A leucine set among glutamates and aspartates on a helix is the most distinctive residue of this site on the target, a group 1 truncated hemoglobin from Roseibium. The binder was a nanobody, and its residues are numbered sequentially along the chain rather than by an antibody scheme.

Target sequence: MTGSKQTLYEKYGGFPGVRQVVTEFYERALDNDVVGHFFEDVNMARLIDHQTKMIAGLLGGPVEVSDARLAMAHAHLEVGHHHFDEIALILNETLTDAGFEKQDRVKAIAAVEARRSVIVRRSKAA

Starting nanobody: QWQLVESGGGLVQAGGSLRLSCTASGFTFSSYGMGWYRQTAGNEREWVAFIGYRGKKMYADSVKGRFTISRDNAKNTVYLQMNSLKPEDTAVYYCAAKRYPPRGGGGRAYNYWGQGTPVTVSS

Structure prediction before any mutation:
Amino acid sequence: MTGSKQTLYEKYGGFPGVRQVVTEFYERALDNDVVGHFFEDVNMARLIDHQTKMIAGLLGGPVEVSDARLAMAHAHLEVGHHHFDEIALILNETLTDAGFEKQDRVKAIAAVEARRSVIVRRSKAA
Amino acid sequence: QWQLVESGGGLVQAGGSLRLSCTASGFTFSSYGMGWYRQTAGNEREWVAFIGYRGKKMYADSVKGRFTISRDNAKNTVYLQMNSLKPEDTAVYYCAAKRYPPRGGGGRAYNYWGQGTPVTVSS
């Protein structure tokens, strides 16, 4: 009863599948009233490429995920918890429309949630 | 019933230009994001460009600087101006309309697709 465990990356089409999801995510995010402003002066082709690699890594693909790079990329942004919440909602809706099964969406969102503290601007200690 | 109709495709020499149009009916065009995709035989459909309903634009790296997406909400039309065309741009080009799901999580996005317009770029 042993076999290779298929990653979510493999199950959902490797880099091409992840690229489709990331592209569709940004189609929603650019027009989103809560987070759309974060993308006004961004090279979107480069962003999509980088995020495709990042998401692929989070789904078990052949890409190393760097918390240090995530922190550096978001250091100048004023990302709050409510912004992160909206991003997670958009991603879940995107994954649903892409045909991800519920248990797979839960895993994918959990991997993204694990990066919340790296991305969200920390409040000063009271 | 909705409709998306592409036009403007054809044969053009490398270095030339074409302007694709996609005219929408049967839905509220101004509330949809619009995209262009392309496909060669036996390959996956490749994203080319997207314009949000508020006008924000995105381009694939392979077309950035050469292609321009725009929209005219009064005419329910999205355009793709393709300049400096290369043989690698040869494909059937599809227009698509996408909207954020109408209610909270778990909703389905609406995706409407045109039938495509062929573009051939000769060397």

All structures and outcomes here were computed, and none was checked by experiment. Each step made one or more swaps in the parent sequence, meaning the best nanobody up to that point. The starting design had no reliably modelled position on the target.

Step 1, K98Y in CDR3, was predicted to be harmful. It traded a positive charge for an aromatic ring, but neither version was placed with confidence, so no contact explained the decline.

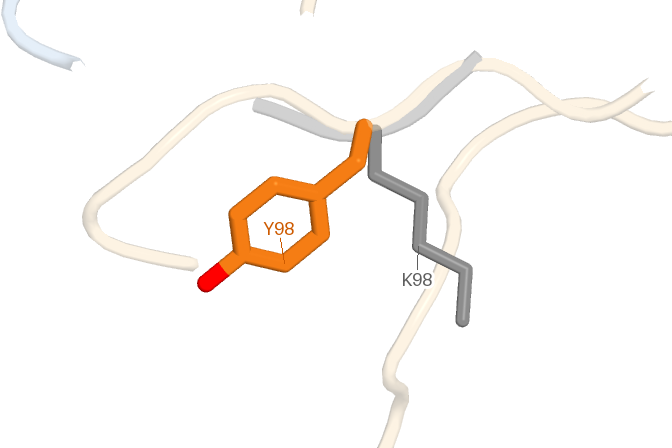
K98Y, with the old binder overlaid on the new pose and no target residue near enough to draw; close-ups show old side chains in gray, new ones in orange and target residues in blue. Each close-up shows one of several predicted models, with close polar atoms joined by dashes; the text follows the consensus of the predictions, so the two can differ.

In step 2, G107K in CDR3, predicted affinity decreased. A long, charged side chain replaced a flexible glycine, and the binding mode remained unresolved.

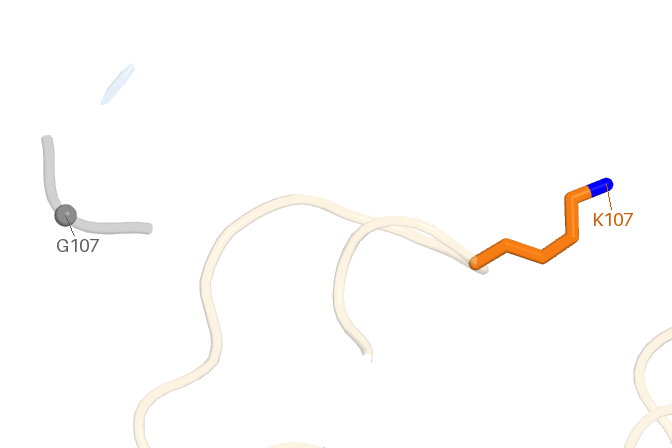
G107K, with the old binder overlaid on the new pose and no target residue within drawing range.

Step 3 tried K56Y in CDR2 and was computed to be unfavorable. With no dependable complex for either lysine or tyrosine, the cause was unclear.

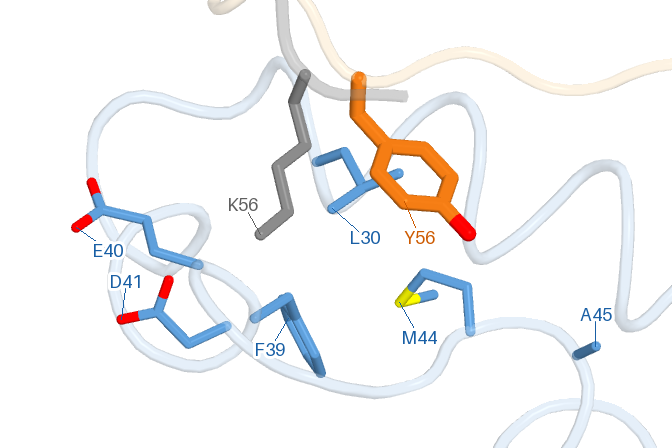
K56Y with target L30, F39, E40, D41, M44 and A45.

For step 4, F50L/K56R in CDR2, the predicted effect was negative. The pair removed an aromatic ring and exchanged one basic residue for another. Their effects could not be separated, and the starting design remained the parent sequence.

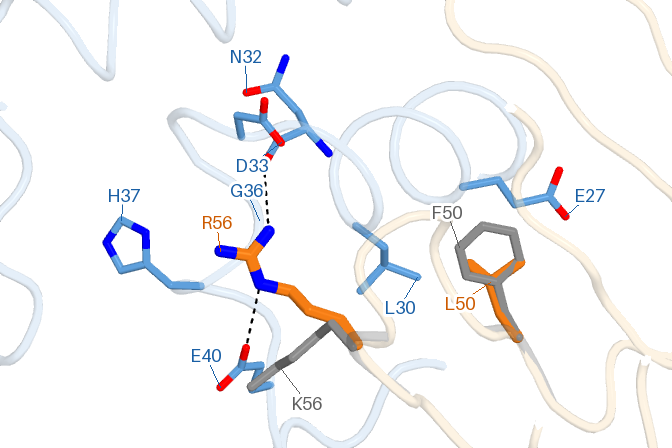
F50L/K56R, with the old binder overlaid on the new pose, near target E27, L30, D33 and E40.

Step 5, K57T in CDR2, was predicted to be helpful and was carried forward. The nanobody now had a well-defined position on the target, although its T57 made no consistent contact there. The shorter, β-branched threonine may have supported the local strand, but the contacts did not explain the gain.

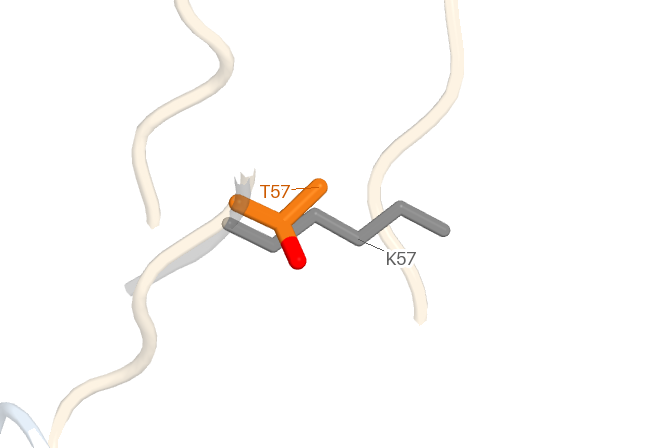
K57T, with no target residue near enough to draw.

Step 6 combined CDR2 and CDR3 swaps in F50N/K98Y, and predicted affinity decreased sharply. In the parent sequence, F50 lay against target E27 and L30, while K98 formed a salt bridge with that same glutamate. The variant could not be placed reliably. Losing the nonpolar ring, the charge or both could have been responsible.

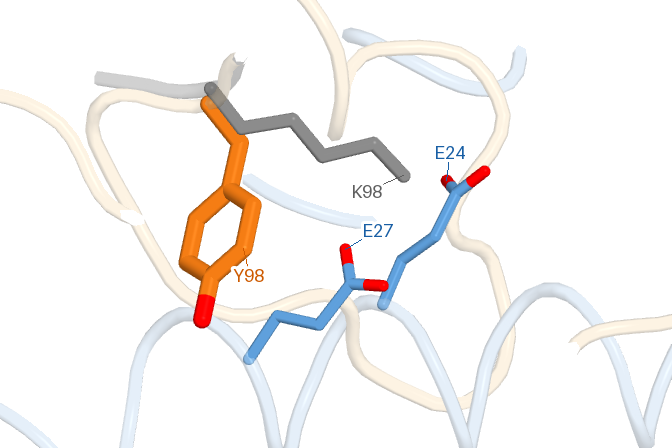
K98Y, with the variant overlaid on the earlier pose, beside target E24 and E27.

Y53S/Y100E, step 7, was computed to be unfavorable. Binder Y53 in CDR2 had rested on target D31 and hydrogen-bonded to it through the backbone. Binder Y100 in CDR3 had covered target E27 and R28, with a hydrogen bond to E27. No clear binding mode remained, perhaps because both rings were gone or because the new glutamate faced an acidic surface.

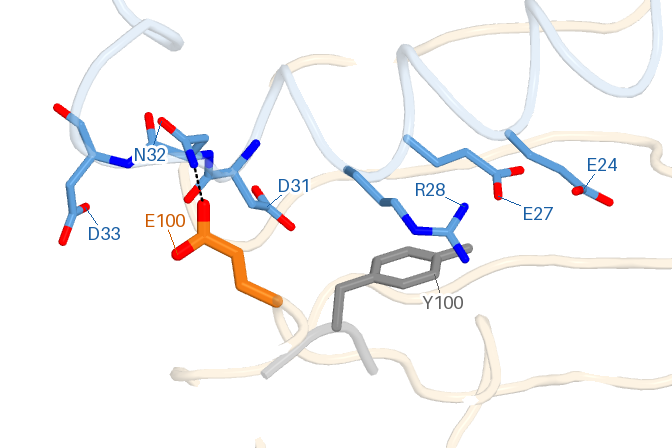
Y100E with target E24, E27, R28, D31, N32 and D33.

Step 8, R99V in CDR3, was predicted to be harmless but of no clear benefit, and was not kept. Neither arginine nor valine engaged the target consistently. Elsewhere, binder K56 gained a hydrogen bond to the target V42 backbone, and binder D61 a salt bridge with target R19. Binder Y37 lost its hydrogen bond to target E27, and binder W47 and K98 lost packing against target I48 and E27, respectively. These shifts may have roughly cancelled.

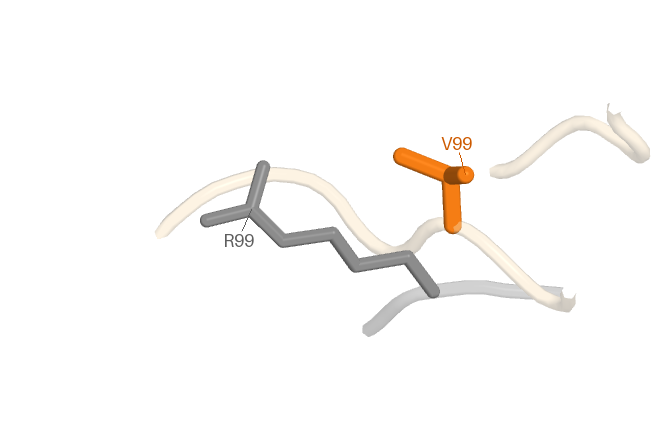
R99V, with no target residue within drawing range.

With M58W/K98N in step 9, the predicted effect was strongly negative. M58 in the binder's CDR2 had nestled among target Y26, E27, L30 and M44, a largely nonpolar patch to which a flexible methionine can adapt. Tryptophan may have been too bulky there, but asparagine also removed the K98 salt bridge to target E27. Either could have cost the variant its defined position.

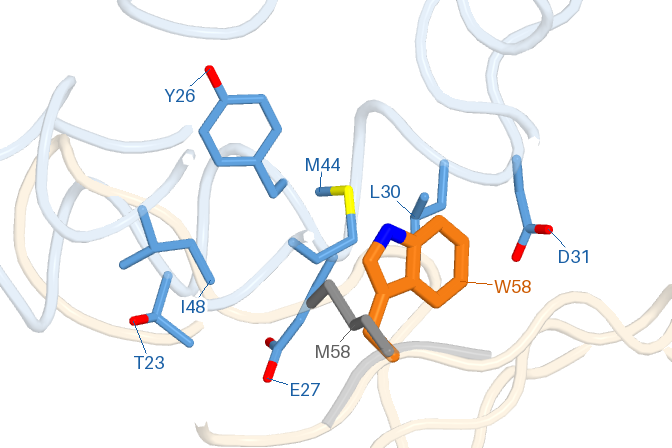
M58W, with the variant overlaid on the earlier pose, among target Y26, E27, L30, M44 and I48.

Step 10, G52H in CDR2, was predicted to be very harmful. The glycine had only grazed target D31, and with histidine no convincing complex was modelled. The likely reason was too little room for a ring so close to the helix.

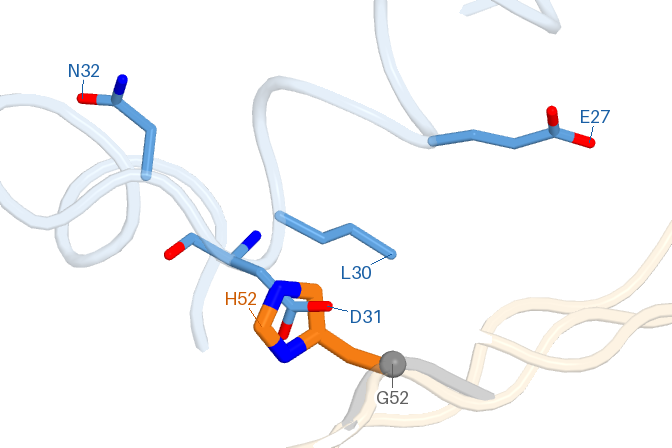
G52H, with the variant overlaid on the earlier pose, beside target E27, L30, D31 and N32.

In step 11, G52S, predicted affinity increased, and the swap joined K57T in the parent sequence. Where glycine had scarcely reached the target, serine packed against target L30 and hydrogen-bonded to D31. A small hydroxyl side chain apparently filled the gap while offering the carboxylate a partner.

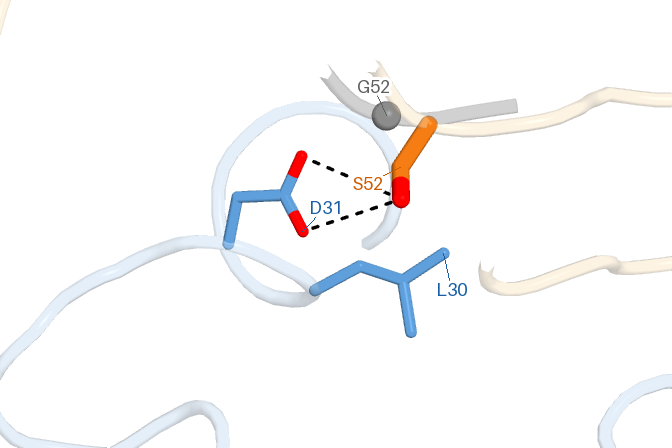
G52S with target L30 and D31.

Step 12, R54Y in CDR2, was computed to be highly unfavorable. The arginine had leaned on target D31, whereas the tyrosine variant had no trustworthy placement. Although the parent showed no salt bridge here, positive charge probably suited this acidic end of the helix.

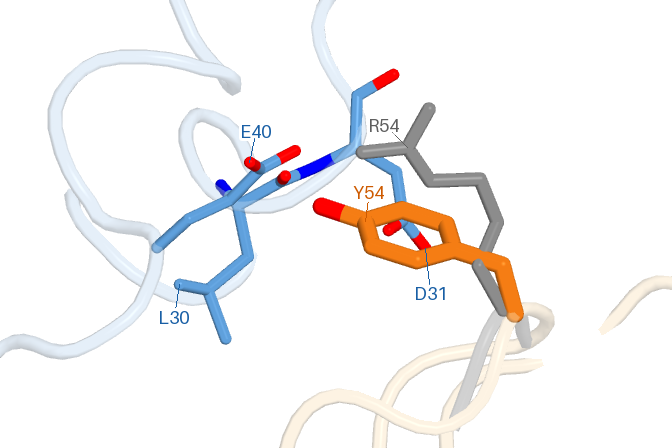
R54Y, with the variant overlaid on the earlier pose, near target L30, D31 and E40.

Step 13 made F50R/R103K, and predicted affinity decreased steeply. Binder F50 had covered target E27 and L30, and R103 in CDR3 had packed and formed a salt bridge with target E86 on another helix. Lysine preserved that charge, while arginine at 50 was the more drastic chemical change. The binding mode became uncertain, and this pair alone could not show which swap was responsible.

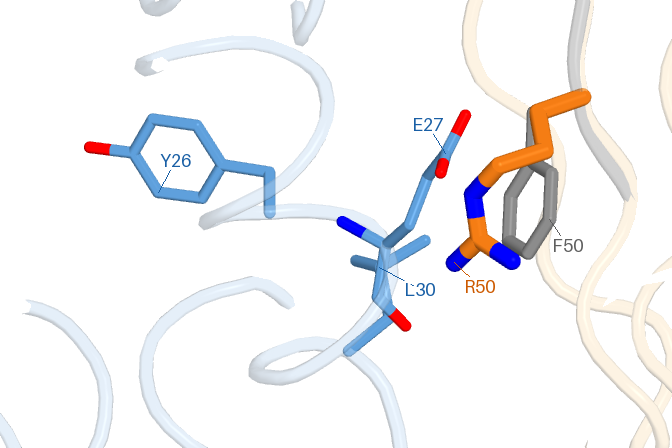
F50R, with the variant overlaid on the earlier pose, beside target Y26, E27 and L30.

For S52K/Y53H/K98R, step 14, the predicted effect was strongly negative. The swaps altered binder residues that had met target L30 and D31 (S52), D31 (Y53) and E27 (K98), and left no reliable complex. Crowding by lysine at 52 would agree with the histidine result, though the other swaps may have contributed.

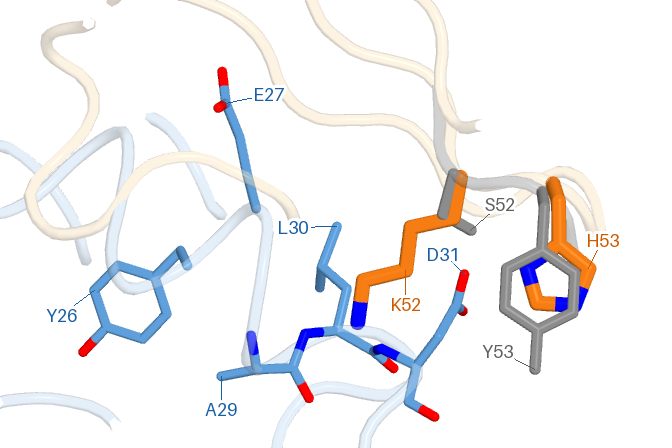
S52K/Y53H, with the variant overlaid on the earlier pose, near target Y26, E27, L30 and D31.

Step 15, F50R alone, was predicted to be very harmful. Replacing the ring that lay on target E27 and L30 was thus enough to unsettle the modelled complex without R103K. Despite the nearby glutamate, this position seemed to need nonpolar packing more than an opposite charge.

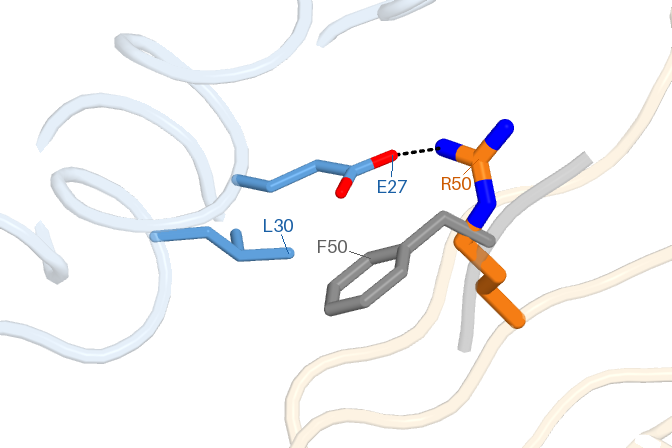
F50R with target E27 and L30.

Step 16, Y59A/Y100A, was computed to be favorable, and both swaps entered the parent sequence. Binder position 59 in CDR2 only brushed target A45 before and after. Alanine at 100 still touched target R28 but gave up the tyrosine's contacts with E27. Meanwhile the CDR3 backbone gained hydrogen bonds, from P102 to target N32 and D33 and from G104 to target E86. The loop may have settled differently, but neither swap could be credited alone.

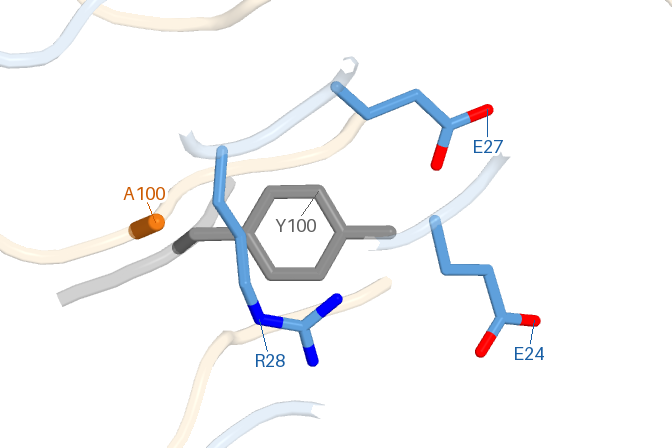
Y100A with target E24, E27 and R28.

With Y53K/R99V/A100Y in step 17, predicted affinity increased, and all three were kept. Binder K53 retained the packing and backbone hydrogen bond with target D31, and added a hydrogen bond to that residue's backbone and a salt bridge with target D33. Binder V99 had no lasting contact, and the restored Y100 rested on target R28 as alanine had. Elsewhere, the binder's G33 backbone, W47 and R54 gained hydrogen bonds to target D31, E27 and the L30 backbone, respectively. Binder Y37 and S52 lost theirs to target E27 and D31, and W47 no longer packed against target I48. The added charge pairing was a plausible source of the gain, though Y53K was not isolated.

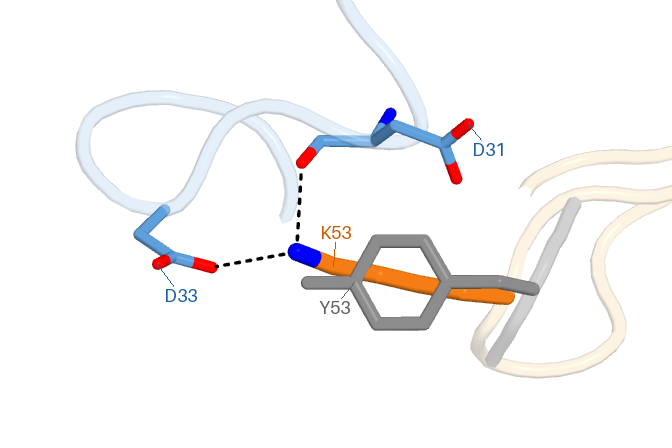
Y53K with target D31 and D33.

Step 18, S52I/R54N, was computed to be highly unfavorable. Binder S52 had sat against target L30, while R54 had hydrogen-bonded to that leucine's backbone and paired with target D33. The variant had no dependable placement, possibly through crowding at 52, lost charge and reach at 54, or both.

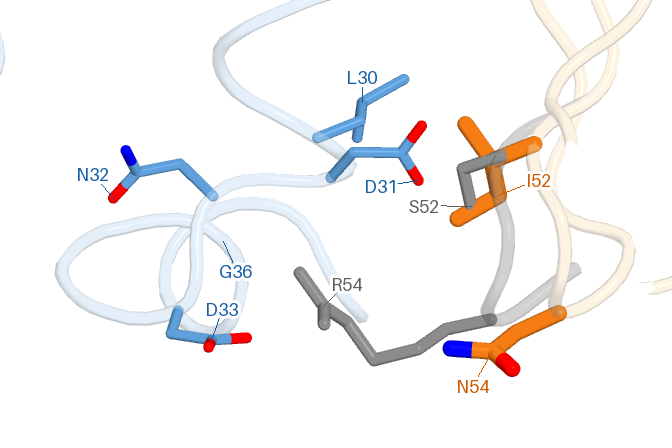
S52I/R54N with target L30, D31, N32, D33 and G36.

The best design of the series came from step 17 and differed from the start by G52S/Y53K/K57T/Y59A/R99V. Its interface was modelled with confidence, and it was predicted to be far more favorable than the starting nanobody.

Final nanobody: QWQLVESGGGLVQAGGSLRLSCTASGFTFSSYGMGWYRQTAGNEREWVAFISKRGKTMAADSVKGRFTISRDNAKNTVYLQMNSLKPEDTAVYYCAAKVYPPRGGGGRAYNYWGQGTPVTVSS

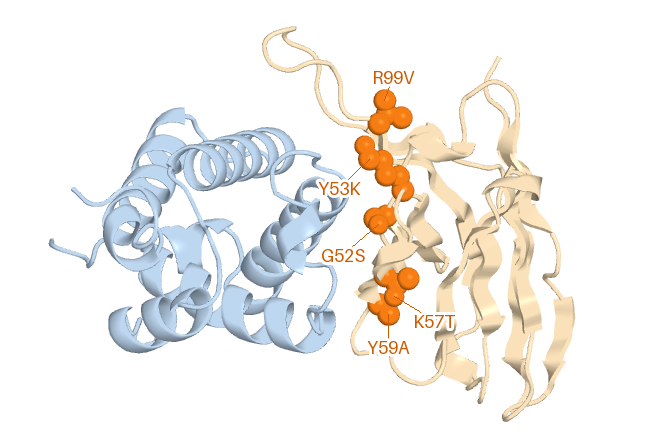
The whole final complex, with the target in pale blue, the binder in pale orange and the side chains that differ from the start as orange spheres.

The predictions favored a binder that covered the nonpolar patch around target L30 and met the surrounding acids with positive charge. At the center were an aromatic F50 against target E27 and L30, a small S52 against L30, and a flexible M58 reaching Y26, M44 and I48 as well. Around them, binder K53 and R54 paired with target D33, K98 with target E27, and R103 with target E86 and E93. Binder K56 bonded to the target backbone at F39, E40 and V42. The preferences at binder positions 53, 58 and 103 rested on combined swaps and were less certain. Further contacts came from positions that were never varied, including binder W47 with target T23 and E27, D61 with target R19, and R108 and A109 with target D97.

The models also preferred threonine to lysine at binder position 57, and accepted alanine at 59, valine at 99 and either alanine or tyrosine at 100. They argued against bulk at 52, against replacing the basic residues at 54 and 98, and against trading the ring at 50 for a charge, even on a surface this acidic.